Nanobody substitutions against a DUF3168 domain-containing protein

The surface this nanobody covers is mostly helical, with a few loop residues alongside, and it mixes charged, polar and hydrophobic side chains. It belongs to a DUF3168 domain-containing protein from Microbacteriaceae.

Target sequence: MPGVELASVDELVYGFLSARVPVPVRTVVPASRPASFVRAWRTGGTTLNRVLDEPIVTVQAWASTAAEAEEIARLCHFAFLNEYTAMPLVRGVETVAGPYSDPDPDSQSPRYSLSVRMRVRAG

Starting nanobody: QVQLQESGGGLVQAGGSLRLSCAASGSTSGIFAIGWYRQAPGKQRELVAVIVSTTTLYADSVKGRFTISRDNAKNTVYLQMDSLRPEDTAVYYCNAMSNGGNSRAYWGQGTQVTVSS

Modelled complex:
């Protein structure tokens, strides 16, 4: 058996982005929100079989200004496209939706969103 | 093609200061972000501070102590590190990110910062 337990997609993405953006990374919007943060979580995708998965991951960059939110989202997008091999078992990444303005309707907080599809091979 | 030249690392006592410099040369059009990462022994490389367009962003662990700045005339980015702590000990790397037609990261050679108690 391998000496490392397979991590969930959310855990892989959390560790990956936390090392690559200078703001907190979360899977949900925290009750006590930082001024700037990233929310990232699996929102879909196809699990082909026990060893092949193609998750869709959505990333929201929240900030005090739309410009800051866009810039954080661009950092996240760049990281996925160019450094995805740092995530174990991730063999490829493609853009589903590039960074776009997506303000939070409840709080009016500036926010940019993007989505990627990852190709994960577990063995 | 972009070349990054780092300088300013060294040994300093806790509470002290250092100033790192990163001079960029070559084809710098298309660079949208430039900044600093660090890697301590046994840890993942982490982003410390970055200028994205005109916005500066800092990791929480350095906010208030480190200041990133840019001299556009010299194509040089600086990291002023004040109130240094032993946990700031790491190799510091300059990084530039291009998101033109061909996304690409450029890295300097790294400069060691060692903060003694």
């Amino acid at each position: 058996m391998p000496g490392v337990e397979l991590a969930s997609v959310d855990e892989l993405v959390y560790g990956f982005l936390s090392a690559r953006v200078p703001v907190p990374v979360r899977t949900v919007v925290p009750a006590s929100r930082p001024a700037s943060f990233v929310r990232a979580w699996r929102t879909g995708g196809t699990t082909l079989n026990r060893v092949l998965d193609e998750p869709i991951v959505t990333v929201q960059a929240w900030a005090s200004t739309a410009a800051e939110a866009e810039e954080i989202a661009r950092l996240c997008h760049f990281a996925f496209l160019n450094e995805y091999t740092a995530m174990p078992l991730v063999r490829g990444v493609e853009t589903v939706a590039g960074p776009y303005s997506d303000p939070d309707p409840d709080s009016q907080s500036p926010r940019y969103s993007l989505s990627v599809r990852m190709r994960v091979r577990a063995g | 093609q972009v070349q990054l030249q780092e300088s300013g690392g060294g040994l300093v006592q806790a509470g002290g200061s250092l100033r790192l410099s990163c001079a960029a040369s070559g084809s710098t059009s298309g660079i949208f972000a430039i900044g600093w990462y660090r890697q301590a022994p046994g840890k993942q490389r982490e982003l410390v501070a970055v200028i994205v367009s005109t916005t500066t962003l800092y990791a929480d662990s350095v906010k208030g102590r480190f200041t990133i700045s840019r001299d556009n005339a010299k194509n040089t980015v600086y990291l002023q590190m004040d109130s240094l702590r032993p946990e700031d000990t790491a190799v510091y790397y300059c990084n530039a990110m291009s998101n033109g037609g061909n996304s690409r990261a450029y890295w300097g050679q790294g400069t060691q910062v060692t903060v003694s108690s």

Residues are numbered sequentially along each chain, not by an antibody scheme. All structures and outcomes here are computed predictions, not laboratory measurements. Each step modifies the parent sequence, meaning the best design so far, and is judged against it.

Is F32H a neutral substitution as far as binding goes? No, it is predicted to be highly detrimental. Phe32, in the binder's CDR1, rests against the target's Arg74 and Phe78, whereas the histidine variant cannot be placed reliably on the target. A smaller, more polar ring probably suits this patch less well.

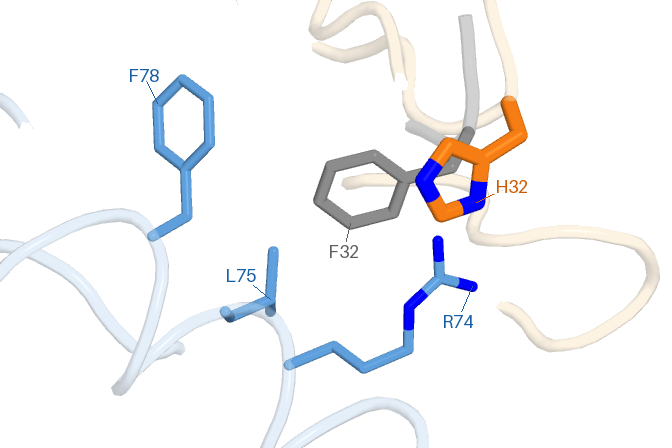
F32H laid onto the parent's pose, with the old side chain gray, the new one orange, and target residues Arg74, Leu75 and Phe78 blue. Each close-up shows one of several predicted models, with close polar atoms joined by dashes; the description keeps to bonds found in a majority of the models.

Could N99D cost the binder some of its grip? No, the predicted grip tightens. Asn99 in CDR3 only grazes the target's Arg74, but Asp99 forms a salt bridge with it, and the binder's Ser103 gains a hydrogen bond to target Asn82. Adding a complementary charge with little change in size is the likely benefit. N99D is carried forward.

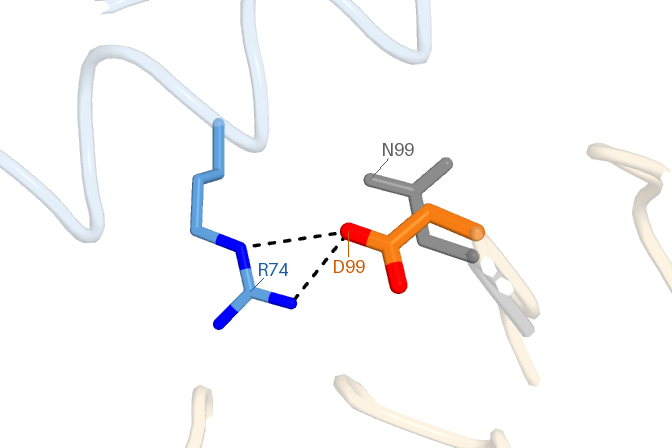
N99D beside the target's Arg74.

With Asp99 in place, is the F32H variant worse at binding than the parent sequence? Yes, it is computed to be far worse. Replacing the phenyl ring that lies on target Arg74 and Phe78 again leaves no dependable binding mode, so the aspartate apparently cannot compensate.

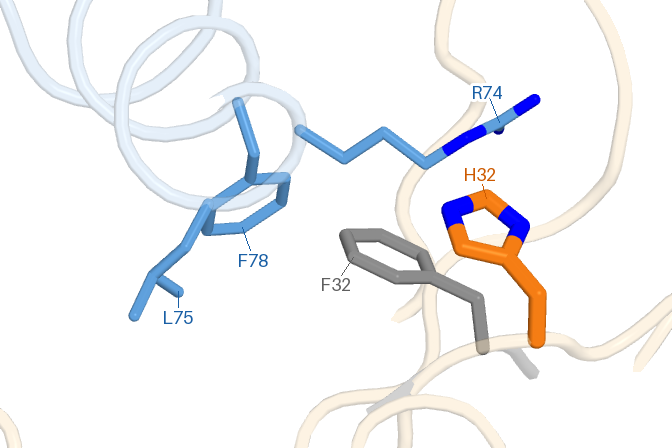
F32H with target residues Arg74, Leu75 and Phe78.

Do F32Y and D99W together leave affinity intact? No, predicted affinity drops steeply. The pair adds a hydroxyl to the ring facing target Arg74 and Phe78 and removes the carboxylate paired with Arg74. No trustworthy complex emerges, and the damage cannot be assigned to either substitution alone.

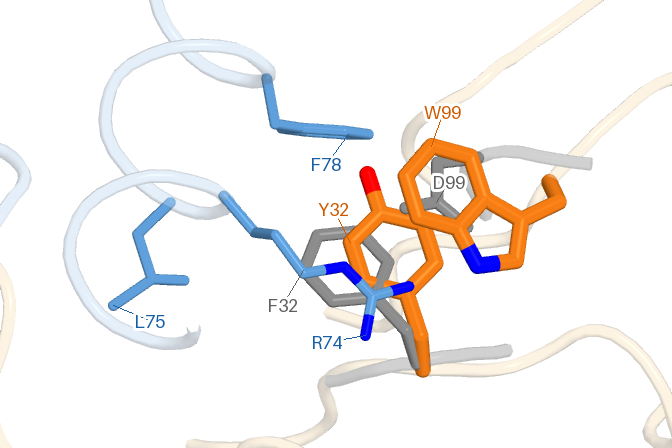
F32Y and D99W laid onto the parent's pose, near target Arg74, Leu75 and Phe78.

Does combining F32M with A33W help or hurt? It hurts modelled binding badly. In the parent's CDR1, Phe32 meets target Arg74 and Phe78 while Ala33 just brushes Leu75; the variant's placement is uncertain. Losing the aromatic ring, crowding the helix with tryptophan, or both could be responsible.

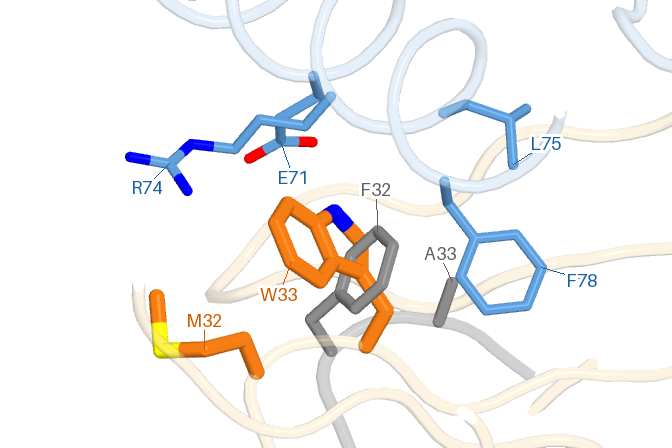
F32M and A33W with target Glu71, Arg74, Leu75 and Phe78.

Does M97Y compromise binding relative to the parent sequence? Yes, it is predicted to. Both side chains at this CDR3 position lie against target Leu75 and Phe78, but the surroundings shift. The binder loses hydrogen bonds from Thr55 to target Glu71 and from Ser103 to target Asn82. Its Ala105 trades contact with Phe78 for a backbone hydrogen bond to Asn82, while its Asp99 reaches Phe78. Flexible methionine may fit where a rigid ring displaces its neighbours.

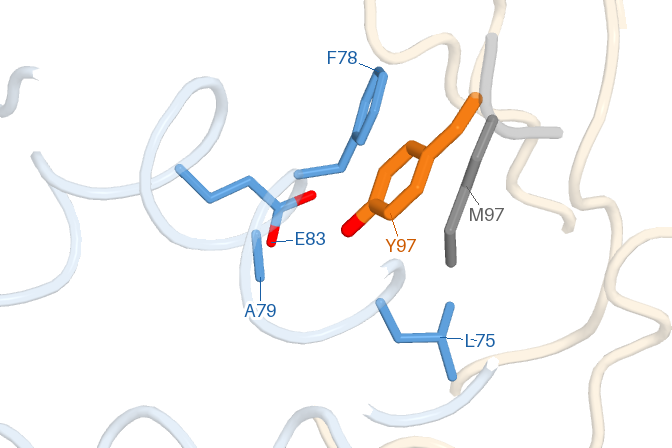
M97Y among target Leu75, Phe78, Ala79 and Glu83.

Is D99H neutral for binding? No, the computed effect is severely detrimental. Histidine lacks the negative charge that the binder's Asp99 offers target Arg74, and the variant has no convincing docked position. This suggests that a small acid suits the site better than a ring.

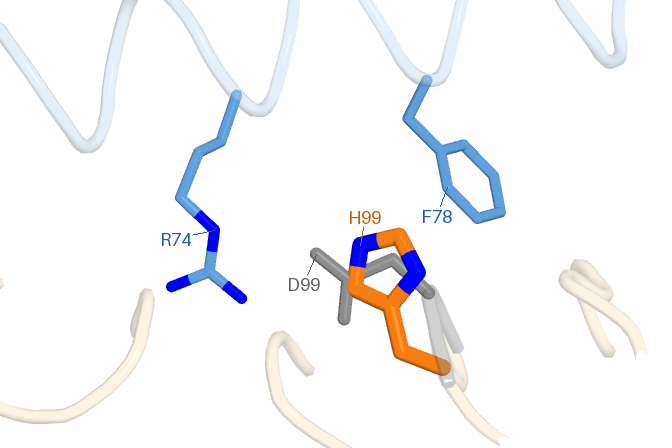
D99H near target Arg74 and Phe78.

Could T55D loosen the binder's hold? No, the hold is expected to tighten. Thr55 in CDR2 hydrogen-bonds to target Glu71, while Asp55 sits against that glutamate, bringing like charges close. The binder's framework residue Gln44 gains contact with target Ala19, but the contacts do not readily explain the improvement. T55D joins the parent sequence.

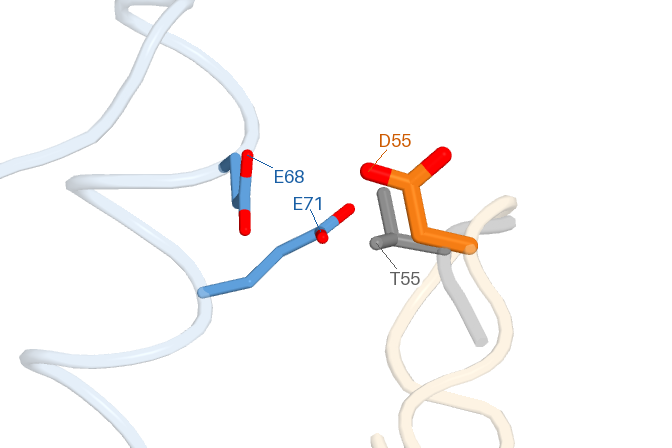
T55D beside target Glu68 and Glu71.

Is the variant with V52G and D55L a worse binder than its parent? No, it is predicted to be better. In CDR2, Val52 leans on target Glu71 and Leu75, whereas Gly52 scarcely reaches Glu71. Leu55 removes the like-charge pairing, nestles against target Glu71 and Ile72, and makes a backbone hydrogen bond to Glu71. The binder's Ser53 gains hydrogen bonds to Glu71 too, and its Phe32 reaches Leu75, although Gln44 lets go of target Ala19 and Arg20, and Leu47 of target Val21. Glycine may let the loop settle while leucine adds hydrophobic contact, but their contributions are not separated. Both are kept.

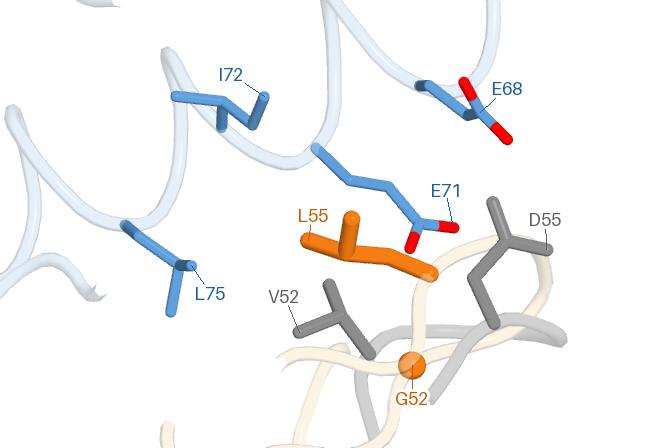
V52G and D55L with target Glu68, Glu71, Ile72 and Leu75.

Does S103L leave affinity intact? No, modelled affinity drops. Ser103 in CDR3 touches target Leu81 and hydrogen-bonds to Asn82. Leucine spreads over His77, Phe78 and Leu81 but gives up that bond, which seems to be worth more than the added packing.

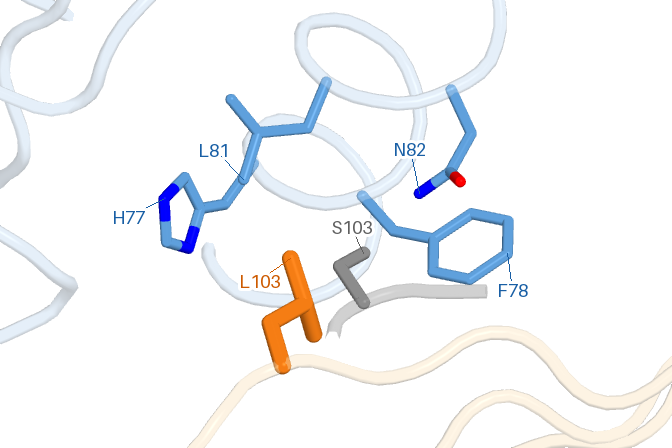
S103L with target His77, Phe78, Leu81 and Asn82.

Does R104K help or hurt? Neither: predicted binding is about the same. At this CDR3 position, arginine and lysine alike only skim target Phe78 and Asn82, so a swap that preserves charge probably has little to disturb. The parent keeps Arg104.

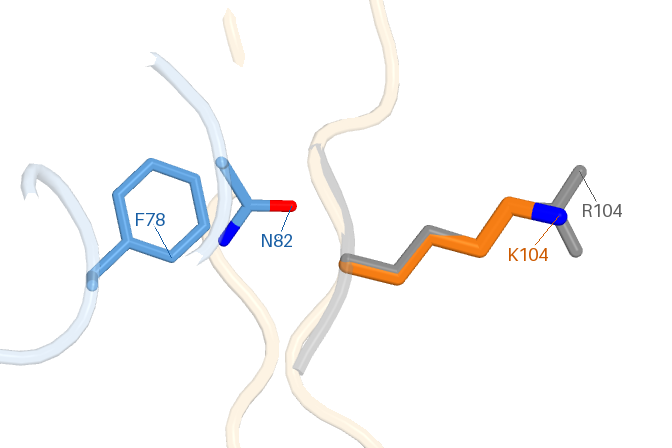
R104K near target Phe78 and Asn82.

Do F32W and A105W compromise binding? Yes, the computed loss is large. Trp32 keeps phenylalanine's contacts with target Arg74, Leu75 and Phe78. In CDR3, Trp105 retains alanine's contacts with target Phe78 and Asn82 and extends to Ala79 and Glu83. The binder also gains contacts with target Arg20, Val21 and Ile72, but its Ser103 loses both Leu81 and the hydrogen bond to Asn82. The added bulk may distort the fit, though neither tryptophan can be singled out.

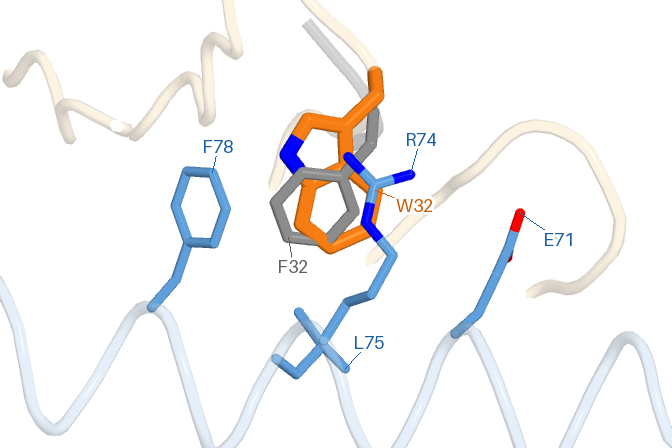
F32W with target Glu71, Arg74, Leu75 and Phe78.

Is pairing A59L with S103Y a neutral change? No, it is predicted to be detrimental. Position 59 in CDR2 stays at the fringe of target Pro22 with either residue. Tyr103 keeps serine's contact with target Leu81 and adds Arg74, His77 and Phe78, but its hydrogen bond to Asn82 now comes from the backbone. Losing serine is the likelier cause, given S103L, though this step does not isolate it.

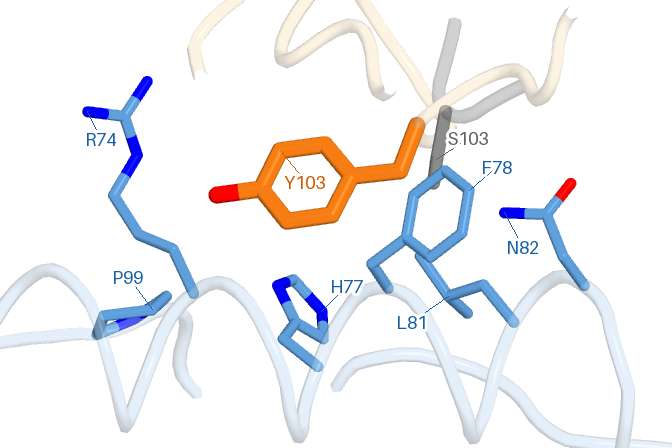
S103Y among target Arg74, His77, Phe78, Leu81 and Asn82.

Could L55N cost the binder some grip? Yes, the modelled grip loosens. Asn55 hydrogen-bonds to target Glu71 and, along with the binder's Leu57, touches Glu68, but leucine's contact with Ile72 is gone. The binder's Ser53 and Thr54 each lose a hydrogen bond to Glu71, and Thr54 leaves target Ala67. In this version of the loop, leucine may hold its neighbours in position to bond.

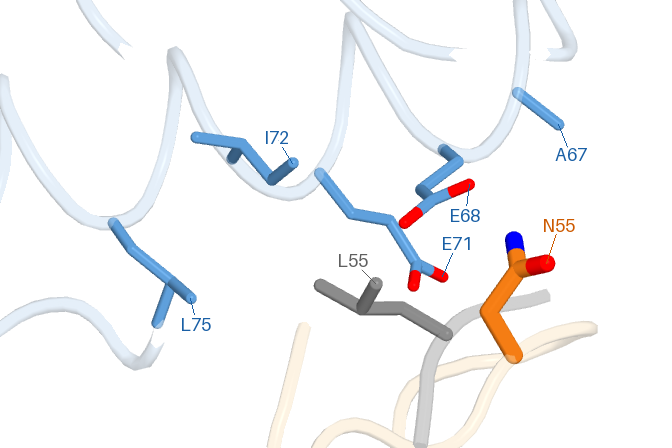
L55N with target Ala67, Glu68, Glu71, Ile72 and Leu75.

Is the variant carrying F32P and S98D worse at binding than the parent sequence? Yes, it is predicted to be much worse. The parent's Phe32 covers target Arg74, Leu75 and Phe78, and Ser98 in CDR3 lightly touches Phe78; the variant finds no reliable orientation. Proline removes the aromatic ring and constrains CDR1, while aspartate brings charge near a hydrophobic patch, so either could be at fault.

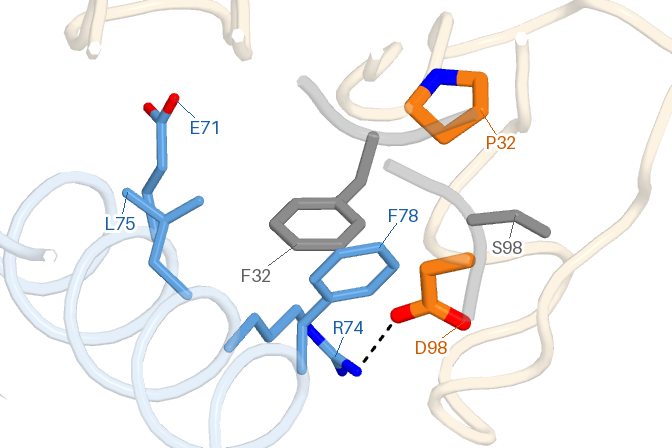
F32P and S98D with target Glu71, Arg74, Leu75 and Phe78.

Does L57F leave affinity as it was? No, predicted affinity increases. Leu57 in CDR2 contacts target Pro22 and Val23, whereas Phe57 lies along Ala19, Arg20, Val21 and Pro22. The binder's Thr54, Leu55 and Asp99 also gain packing against target Glu68, Pro22 and Arg74, respectively. A broad, flat ring plausibly covers this junction of helix and loop better. L57F is kept.

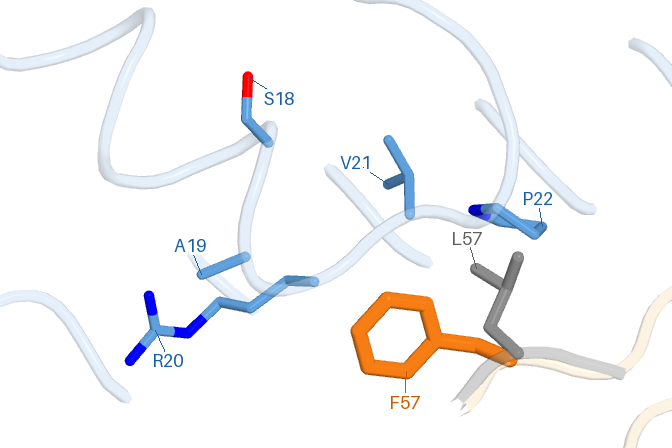
L57F, with the old binder laid onto the new pose, beside target Ser18, Ala19, Arg20, Val21 and Pro22.

The best design overall carries V52G, T55L, L57F and N99D. It is predicted to bind far better than the starting nanobody, and its interface is modelled with confidence.

Final nanobody: QVQLQESGGGLVQAGGSLRLSCAASGSTSGIFAIGWYRQAPGKQRELVAVIGSTLTFYADSVKGRFTISRDNAKNTVYLQMDSLRPEDTAVYYCNAMSDGGNSRAYWGQGTQVTVSS

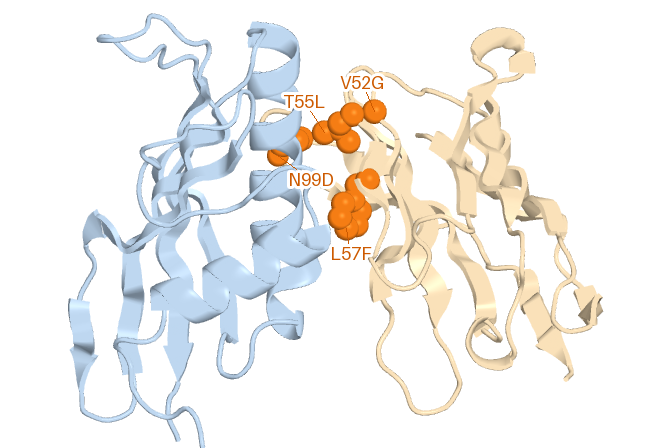
The whole final complex, with the target pale blue, the binder pale orange, and side chains that differ from the start as orange spheres.

Against this target, the predictions favor a hydrophobic center, with the binder's Phe32 and flexible Met97 on target Leu75 and Phe78, and small Ala105 beside Phe78. They favor aspartate at binder position 99, which forms a salt bridge with target Arg74 when introduced and, in the final model, rests against it while hydrogen-bonding to His77. Small, polar Ser103 supplies a hydrogen bond to target Asn82.

In CDR2, the predictions favor Gly52 together with hydrophobic Leu55, the hydroxyl-bearing Ser53 and Thr54 bonded to target Glu71, and aromatic Phe57 over target Ala19 to Pro22. The binder residues to avoid are histidine at 32 or 99, tyrosine at 97, asparagine in place of Leu55, and bulky side chains at 103. Every variant that replaces Phe32 is predicted to bind far worse, although only histidine is tested there alone.